Biochemist: The target is an HK97 gp10 family phage protein: MELDDALDQWLRNVNKLVPNVKQRQKITLVGAEVYKTRLHDITKAKHYDENHKDTSQVTHLADSIEVSGTNIDYIRDGTSLVGFTKKGINHGRIARILNDGTKFIPGDHFVEDARRSSRQAVLAAQYAEYQRLLKGGN

The starting minibinder is: MSLEELFEEYDKKMKRKPKPPKNLKELIERAEKLFKNEEEIIKSYKEYGLGSLLETLQEVFIKRVVQGDPNAEKRLKKAVKAIKEYIKKEEQ

The two are predicted to dock like this:
Amino acid sequence: MELDDALDQWLRNVNKLVPNVKQRQKITLVGAEVYKTRLHDITKAKHYDENHKDTSQVTHLADSIEVSGTNIDYIRDGTSLVGFTKKGINHGRIARILNDGTKFIPGDHFVEDARRSSRQAVLAAQYAEYQRLLKGGN
Amino acid sequence: MSLEELFEEYDKKMKRKPKPPKNLKELIERAEKLFKNEEEIIKSYKEYGLGSLLETLQEVFIKRVVQGDPNAEKRLKKAVKAIKEYIKKEEQ
């Protein structure tokens, strides 16, 4: 086999390794759970008020973080989303105010910090899940 | 002879020693460079050898497909084409 033909065969073999939509969903979900955990921990650390009533705002904010197995248009295309869901109040707006700040109070950018600090762990989890799926995992 | 063995034999002919990435951080760093342009691909080939480059390209391609990059396949094809053209010149 000529080296040129071997490179073409290698390319064909690599294309056969492409995960299908179901497999991609599993991989992105594992990554999303890692990011959710990190976002939850940072939210509690930075925006928790232990002296609130049973419905502490920081606890509500951290407890509002959910993973969805859809893209932003609610289509199951292998994407996973992580975000603050509305639970009695608009947690997304609260998170934006705390993250971006106001004219008078600087934001702390905790959402970007969570995303940045979890990137390597997210990629490691996704890679491990991909390898598990290659070995015949469901 | 397997494809991996054929690539290894070629690297031996060209006196190149494969240098796989040491960890995930290094793999990510190499991956980000490789998809910038053909020059980075050829530099990586010269530095790490054909076998190591192809392993890195495979991991990068799969990662990009999982992340929903619609251009991942096109970029992989361009990378293989650049490698083929360089190797033809190298063998002349």
């Amino acid at each position: 086999m000529e080296l040129d033909d071997a490179l073409d065969q290698w390319l064909r073999n690599v294309n056969k390794l492409v995960p299908n939509v179901k497999q991609r969903q599993k991989i992105t979900l594992v990554g999303a759970e890692v990011y959710k955990t990190r976002l939850h921990d940072i939210t509690k650390a930075k925006h928790y008020d232990e002296n609130h009533k049973d419905t502490s705002q920081v606890t509500h904010l951290a407890d509002s973080i959910e993973v969805s197995g859809t893209n932003i248009d609610y289509i199951r295309d292998g994407t996973s989303l992580v975000g603050f869901t509305k639970k009695g109040i608009n947690h997304g707006r609260i998170a934006r105010i705390l993250n971006d700040g106001t004219k008078f109070i600087p934001g702390d950018h905790f959402v970007e910090d969570a995303r940045r600090s979890s990137r390597q762990a997210v990629l490691a989890a996704q890679y491990a899940e991909y390898q598990r799926l290659l070995k015949g995992g469901n | 002879m397997s494809l991996e063995e054929l690539f290894e034999e070629y690297d031996k002919k060209m006196k190149r020693k494969p240098k796989p990435p040491k960890n995930l951080k290094e793999l990510i760093e190499r991956a980000e460079k490789l998809f910038k342009n053909e020059e980075e691909i050829i530099k990586s080939y010269k530095e790490y050898g054909l076998g190591s480059l192809l392993e890195t390209l495979q991991e990068v391609f799969i990662k990009r497909v999982v992340q929903g990059d619609p251009n991942a396949e096109k970029r992989l094809k361009k990378a293989v084409k650049a490698i083929k053209e360089y190797i033809k010149k190298e063998e002349q």

Structural biologist: Every structure and binding outcome discussed here is computed rather than measured.

Biochemist: The first variant is Q58E/V66T/E91D. In binder helix 4, Q58 rests against target V14 and L17, and V66 against target I27; binder E91 grazes target L3. Is the prediction a gain, a loss or no change?

Structural biologist: A loss, so the starting design remains our baseline. The variant has no reliable placement on the target. Adding charge and polarity beside hydrophobic residues may be costly, but the three replacements cannot be separated.

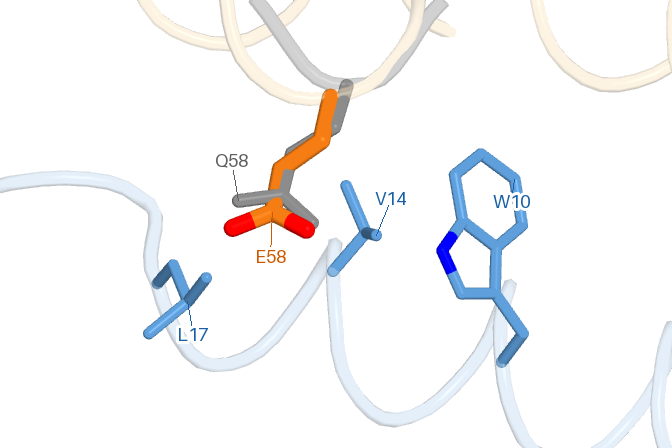
Q58E beside target W10, V14 and L17, with the old side chain gray, the new one orange and target residues blue. The close-ups each come from a single predicted structure, whose polar contacts are dashed; the text follows the consensus of the predictions, so the two can differ.

Biochemist: I41F changes a helix 3 residue with no lasting target contact. How should it rank against the baseline in predicted binding?

Structural biologist: About level. Phenylalanine makes no lasting contact either, which probably explains the indifference, although a few contacts shift elsewhere. The baseline stays.

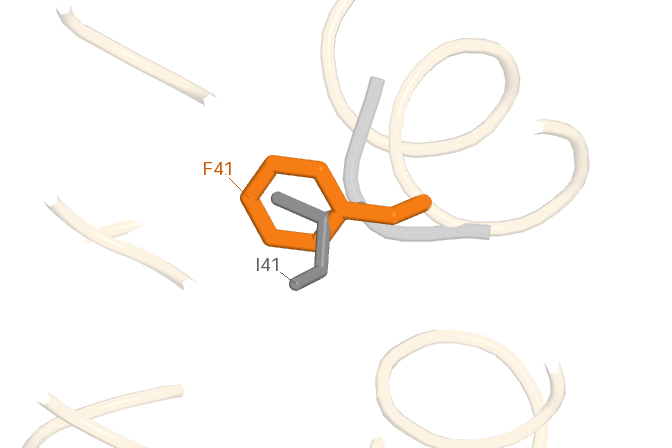
I41F, with the old binder laid onto the new pose and no target residue near enough to draw.

Biochemist: In helix 1, binder L3 touches target A6, Q9 and W10, while binder F7 touches target L3, A6, L7 and W10. Is L3W/F7D expected to gain affinity?

Structural biologist: No, predicted affinity falls, and the binding geometry becomes uncertain. Aspartate would be expensive to bury in that hydrophobic patch, and tryptophan may crowd it. Either could be responsible.

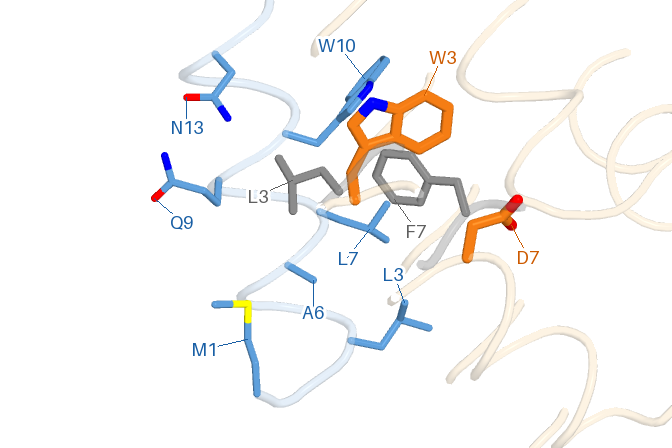
L3W/F7D among target L3, A6, L7, Q9 and W10.

Biochemist: Binder I87, in helix 5, lies against target L3. In which direction does I87R push modelled binding?

Structural biologist: Nowhere much. Arginine keeps that contact and forms a salt bridge with target D4, as does binder K88, but binder K84 loses its own bridge to it. The charges may simply be trading partners, and the baseline keeps isoleucine.

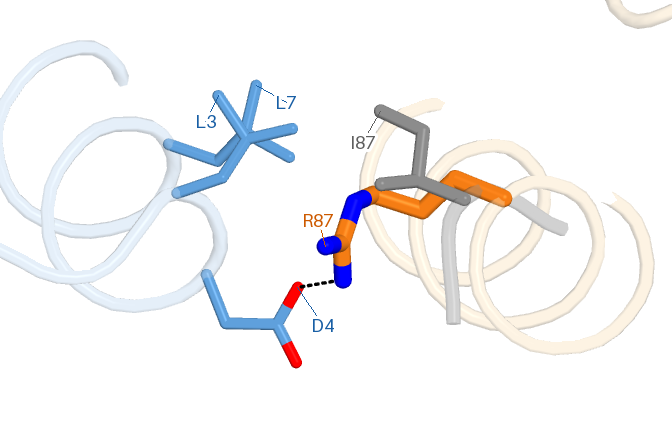
I87R near target L3, D4 and L7.

Biochemist: In helix 4, binder L54 meets target L7 and W10, and binder Q58 meets target V14 and L17. How does L54R/Q58I change affinity?

Structural biologist: It probably lowers it, according to the prediction, which yields no dependable complex. I suspect the charged arginine suits that oily surface poorly, though the branched isoleucine could contribute.

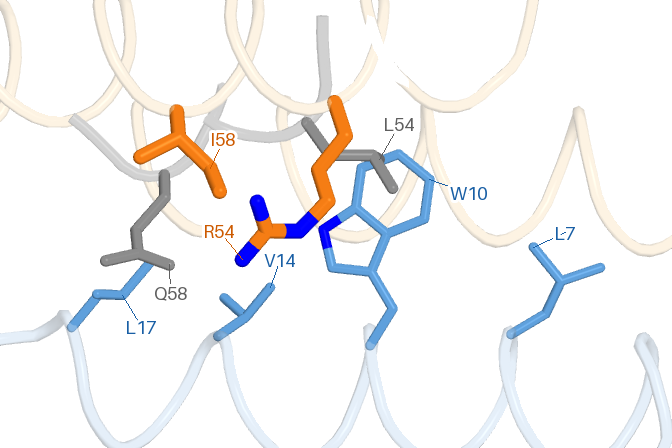
L54R/Q58I with target L7, W10, V14 and L17.

Biochemist: L50M/L57P also sits in helix 4. Binder L50 only brushes target L3 and L7, and binder L57 brushes target W10. Gain, loss or no change?

Structural biologist: A large predicted loss, with no trustworthy pose to inspect. Proline lacks the backbone hydrogen that helical hydrogen bonding needs, so it may distort a helix carrying many interface residues. Methionine's share is unknown.

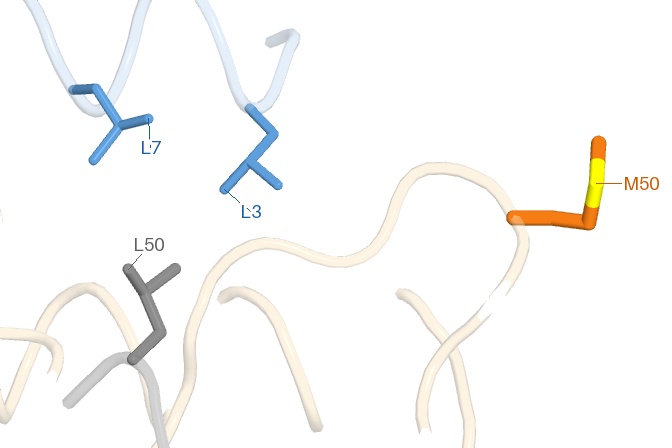
L50M near target L3 and L7, with the variant laid onto the earlier design's pose.

Biochemist: Binder F7 covers target L3, A6, L7 and W10, and binder L24, in helix 2, touches target A124. Where does F7Y/L24Y rank?

Structural biologist: Level with the baseline in predicted binding. Binder Y7 retains target L3 and W10 and hydrogen-bonds to the backbone of target A6, while binder Y24 has no stable contact. Gains and losses may cancel, and neither replacement is kept.

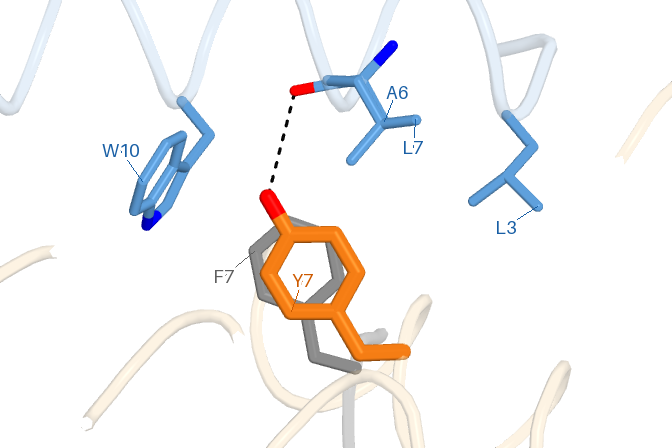
F7Y beside target L3, A6, L7 and W10.

Biochemist: Binder F35, in helix 2, has no persistent target contact, and binder V66 sits against target I27. Does F35E/V66I gain affinity?

Structural biologist: Yes, computed affinity improves, and this becomes the baseline. Binder I66 still meets target I27, and E35 still has no partner. In binder helix 2, L24 and L27 now reach target Y127, and I28 reaches target A124. Isoleucine's extra carbon may fill the interface better, or glutamate may shift helix 2; neither earns the credit alone.

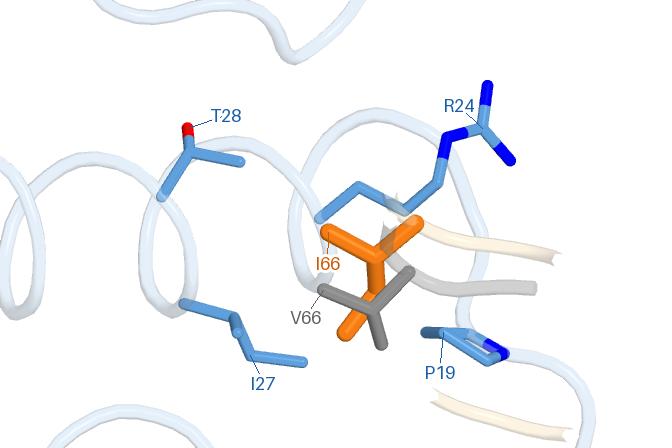
V66I among target P19, R24, I27 and T28.

Biochemist: Binder L27 and E59, from helices 2 and 4, both touch target Y127. Binder E73, in helix 5, touches target N15. Which way does L27E/E59K/E73Y push binding?

Structural biologist: Predicted binding stays put, as does the baseline. Binder E27 loses the target tyrosine, while K59 keeps it. Binder Y73 contacts target L11 and N15 and hydrogen-bonds to the backbone of that leucine, perhaps compensating. The tolerated charge reversal suggests that position 59 does not need an acid.

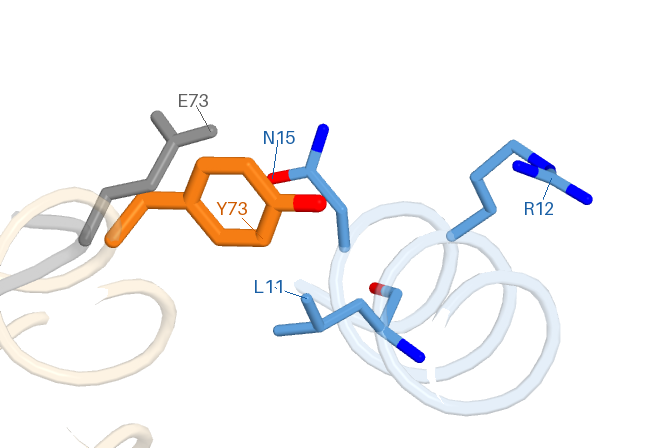
E73Y with target L11, R12 and N15.

Biochemist: Binder L3 lies on target A6, Q9 and W10, while binder E32, in helix 2, now only skims target R119 and L123. How does L3F/E32S change affinity?

Structural biologist: It is expected to leave it about unchanged. Phenylalanine keeps the same three partners, and serine skims target L123. The larger ring apparently adds little that leucine does not already supply.

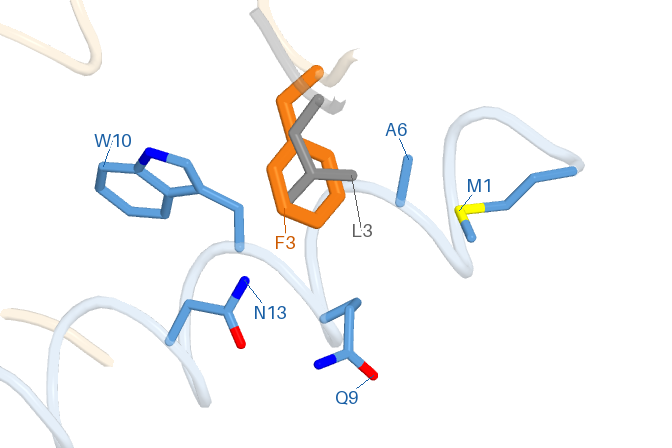
L3F near target A6, Q9 and W10.

Biochemist: E73D shortens the binder glutamate that rests on target N15. Gain, loss or no change?

Structural biologist: No predicted change. Aspartate hardly reaches the target asparagine, which suggests that this contact contributes little.

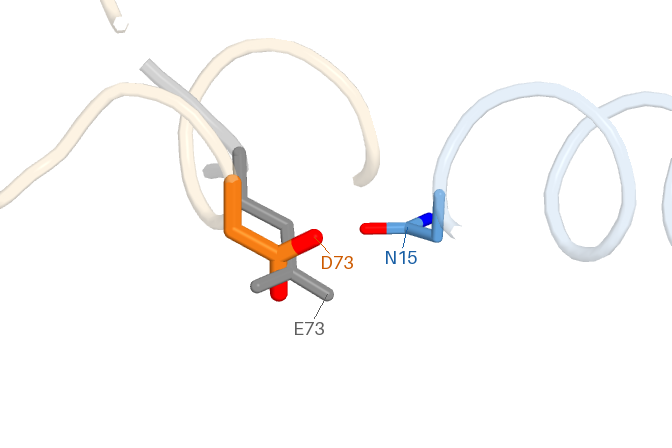
E73D beside target N15.

Biochemist: Now consider F7Y/L27I/F61I. Binder F7 contacts target L3, A6, L7 and W10; binder L27 contacts target Y127; and binder F61, in helix 4, contacts target V14 and V18. How should this variant rank?

Structural biologist: Below the baseline in modelled binding. Binder Y7 again bonds to the backbone of target A6, binder I27 loses target Y127, and binder I61 merely grazes target V14. Earlier variants tolerate F7Y and the loss of position 27's contact, so F61I is the likeliest cause, though it is not isolated. Isoleucine probably lacks the ring's reach.

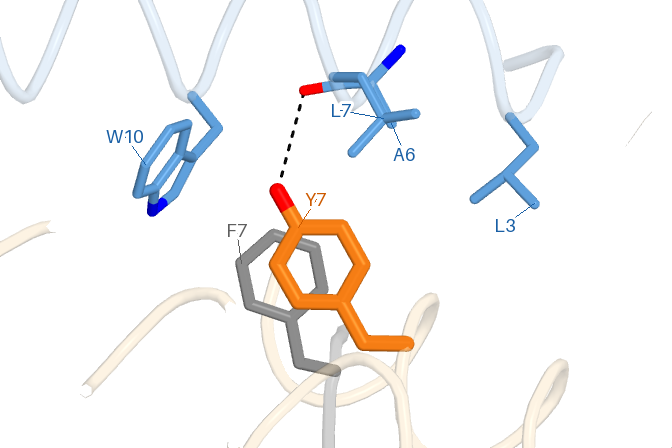
F7Y with target L3, A6, L7 and W10.

Biochemist: Binder Y10, in helix 1, meets target L3; binder K25, in helix 2, brushes target Q120; and binder I66 meets target I27. Does Y10R/K25H/I66P improve affinity?

Structural biologist: No, it reduces predicted affinity. Arginine keeps target L3, histidine has no lasting contact, and proline scarcely reaches target I27. Binder L6 also loses target M1 and L3. Proline may both weaken the packing and disturb helix 4, although the other replacements could matter too.

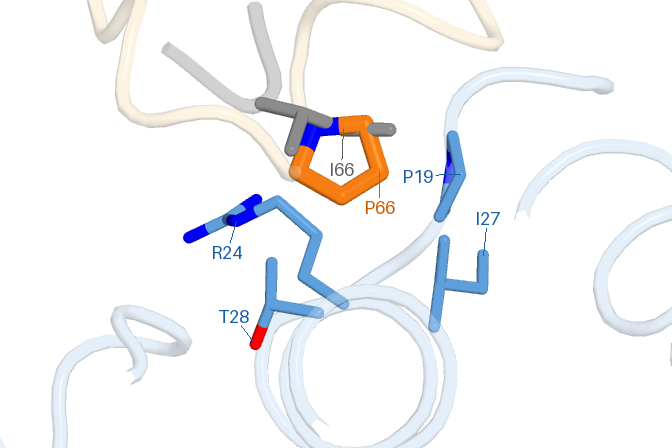
I66P among target P19, R24, I27 and T28.

Biochemist: L3A/F7I/E59L changes the two helix 1 residues that together cover target L3, A6, L7, Q9 and W10, plus the glutamate against target Y127. In which direction does binding move?

Structural biologist: Upward in the prediction, and all three replacements enter the baseline. Binder A3 keeps target A6 and Q9, binder I7 keeps target L7 and W10, and binder L59 spans target L123 and Y127. Binder E4 also gains a hydrogen bond to target N13. Leucine plausibly suits its nonpolar neighbours better than glutamate does, while smaller side chains may let helix 1 settle differently. Their separate shares are unresolved.

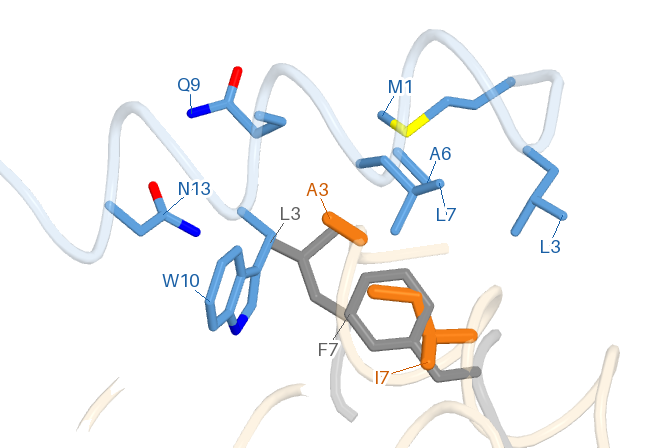
L3A/F7I near target A6, L7, Q9, W10 and N13.

Biochemist: Binder L27 leans on target Y127. In helix 5, binder L76 touches target W10 and L11, and binder K77 touches target L11. How does L27W/L76W/K77M change affinity?

Structural biologist: It is predicted to lower it sharply. Binder W76 contacts target W10, L11 and V14, but binder W27 only grazes target Q131, and binder M77 only grazes target L11. Hydrogen bonds to target N13 and Q120 disappear. The two bulky rings may force a poorer overall fit, though the contacts do not fully explain so large a drop.

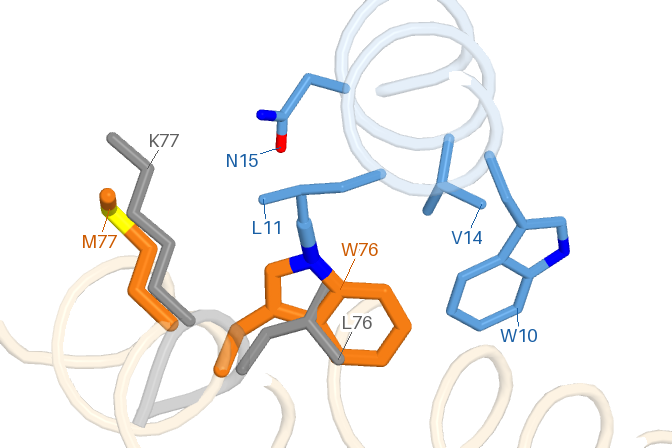
L76W/K77M beside target W10, L11, V14 and N15.

Biochemist: L59F alters just the binder leucine lying against target L123 and Y127. Gain, loss or no change?

Structural biologist: A predicted gain, and it joins the baseline. Phenylalanine keeps only target Y127. Elsewhere, binder F61 gains target N15 and binder K84 forms a salt bridge with target D4, while helix 2 loses some contacts. This replacement stands alone, so the credit belongs to it. A broad aromatic surface against the tyrosine is a plausible reason.

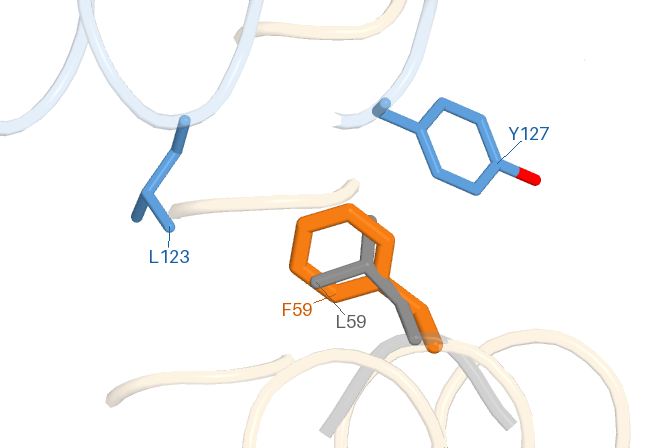
L59F with target L123 and Y127.

Biochemist: A3L restores leucine where the binder's alanine touches target A6 and Q9. How does it rank against the baseline?

Structural biologist: Level in computed binding, so alanine stays. Leucine contacts target A6 and W10, but the hydrogen bond from binder E4 to target N13 is lost. This suggests that alanine itself is not the main source of the gain from L3A/F7I/E59L.

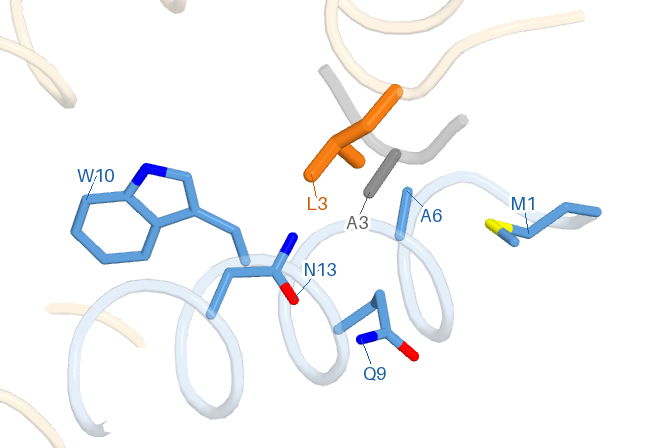
A3L near target A6, Q9, W10 and N13.

Biochemist: Binder L6, in helix 1, nestles against target M1, E2, L3 and A6, and binder E32 brushes target R119. Is L6H/E32K a gain in affinity?

Structural biologist: No, predicted affinity is about unchanged. Histidine retains target M1 and A6, and lysine brushes target Q120. Both sites seem forgiving, perhaps because they lie toward the edges of the interface.

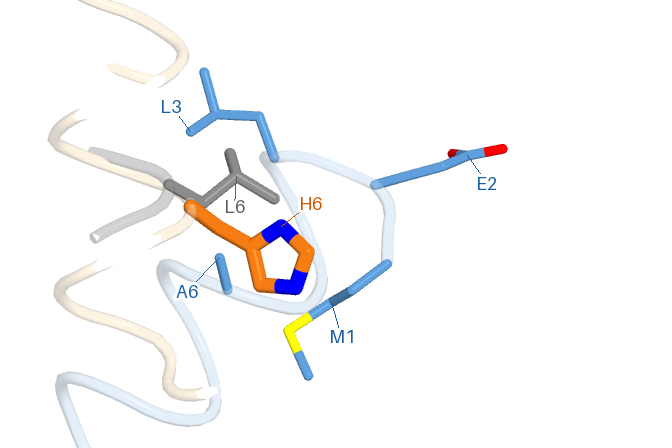
L6H beside target M1, E2, L3 and A6.

Biochemist: Binder Y10 contacts target L3, and binder L76 contacts target W10 and L11. Which way does Y10L/L76V push binding?

Structural biologist: It stays put in the prediction. Binder L10 meets target A6, and binder V76 retains only target L11. Helix 1 contacts rearrange, with binder L6 reaching target Q9 and W10, which may offset the smaller side chains. The baseline is unchanged.

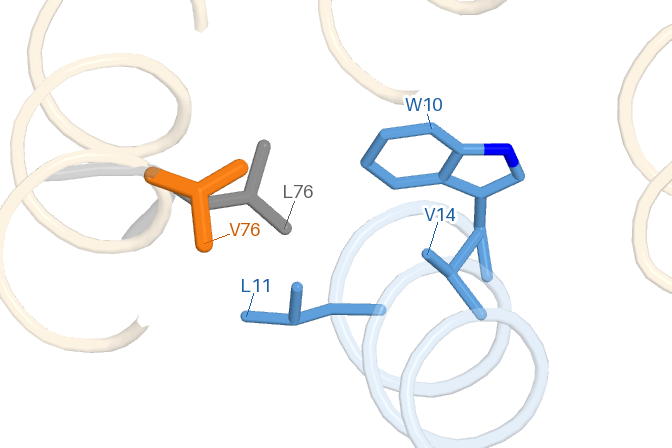
L76V with target W10, L11 and V14.

Biochemist: Which design ranks best overall?

Structural biologist: The one carrying L3A/F7I/F35E/E59F/V66I. Its predicted binding is far better than the starting design's, and its interface is modelled with confidence. Its sequence is: MSAEELIEEYDKKMKRKPKPPKNLKELIERAEKLEKNEEEIIKSYKEYGLGSLLETLQFVFIKRVIQGDPNAEKRLKKAVKAIKEYIKKEEQ

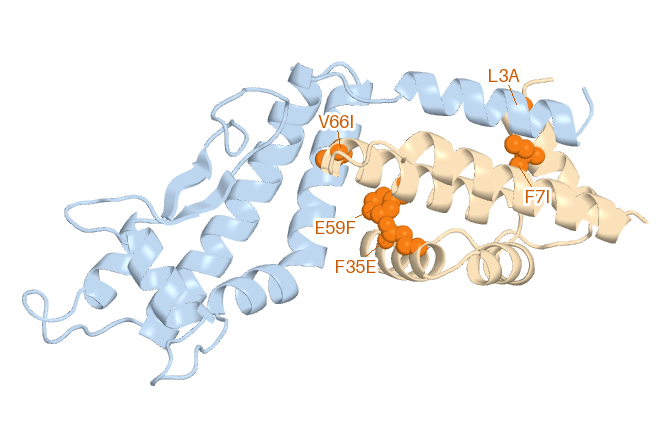
The whole final complex, with the target pale blue, the binder pale orange and side chains that differ from the start as orange spheres.

Biochemist: What does this target want from a binder?

Structural biologist: The predictions favor broad hydrophobic coverage of two regions. One runs along target L3, L7, W10, L11, V14 and V18. It takes aliphatic side chains at binder I7, L50, L54, L76 and V80, and apparently a ring at binder F61. Beside them, binder K84 supplies a positive charge for target D4 and D8.

The other region includes target I27, L123, Y127 and Y130, covered by binder helices 2 and 4. The clearest preference is for phenylalanine over leucine at binder position 59, against target Y127. Binder I62 and I66 continue the nonpolar surface, although the evidence for I66 is shared with F35E.

Binder positions 3, 6, 32, 41, 73 and 87 accept at least some replacements with little predicted effect. The warnings all come from combined replacements, so they are less certain. The predictions favor keeping proline out of helix 4, keeping charge away from binder positions 7, 54 and 58, retaining the ring at 61, and avoiding paired tryptophans at 27 and 76.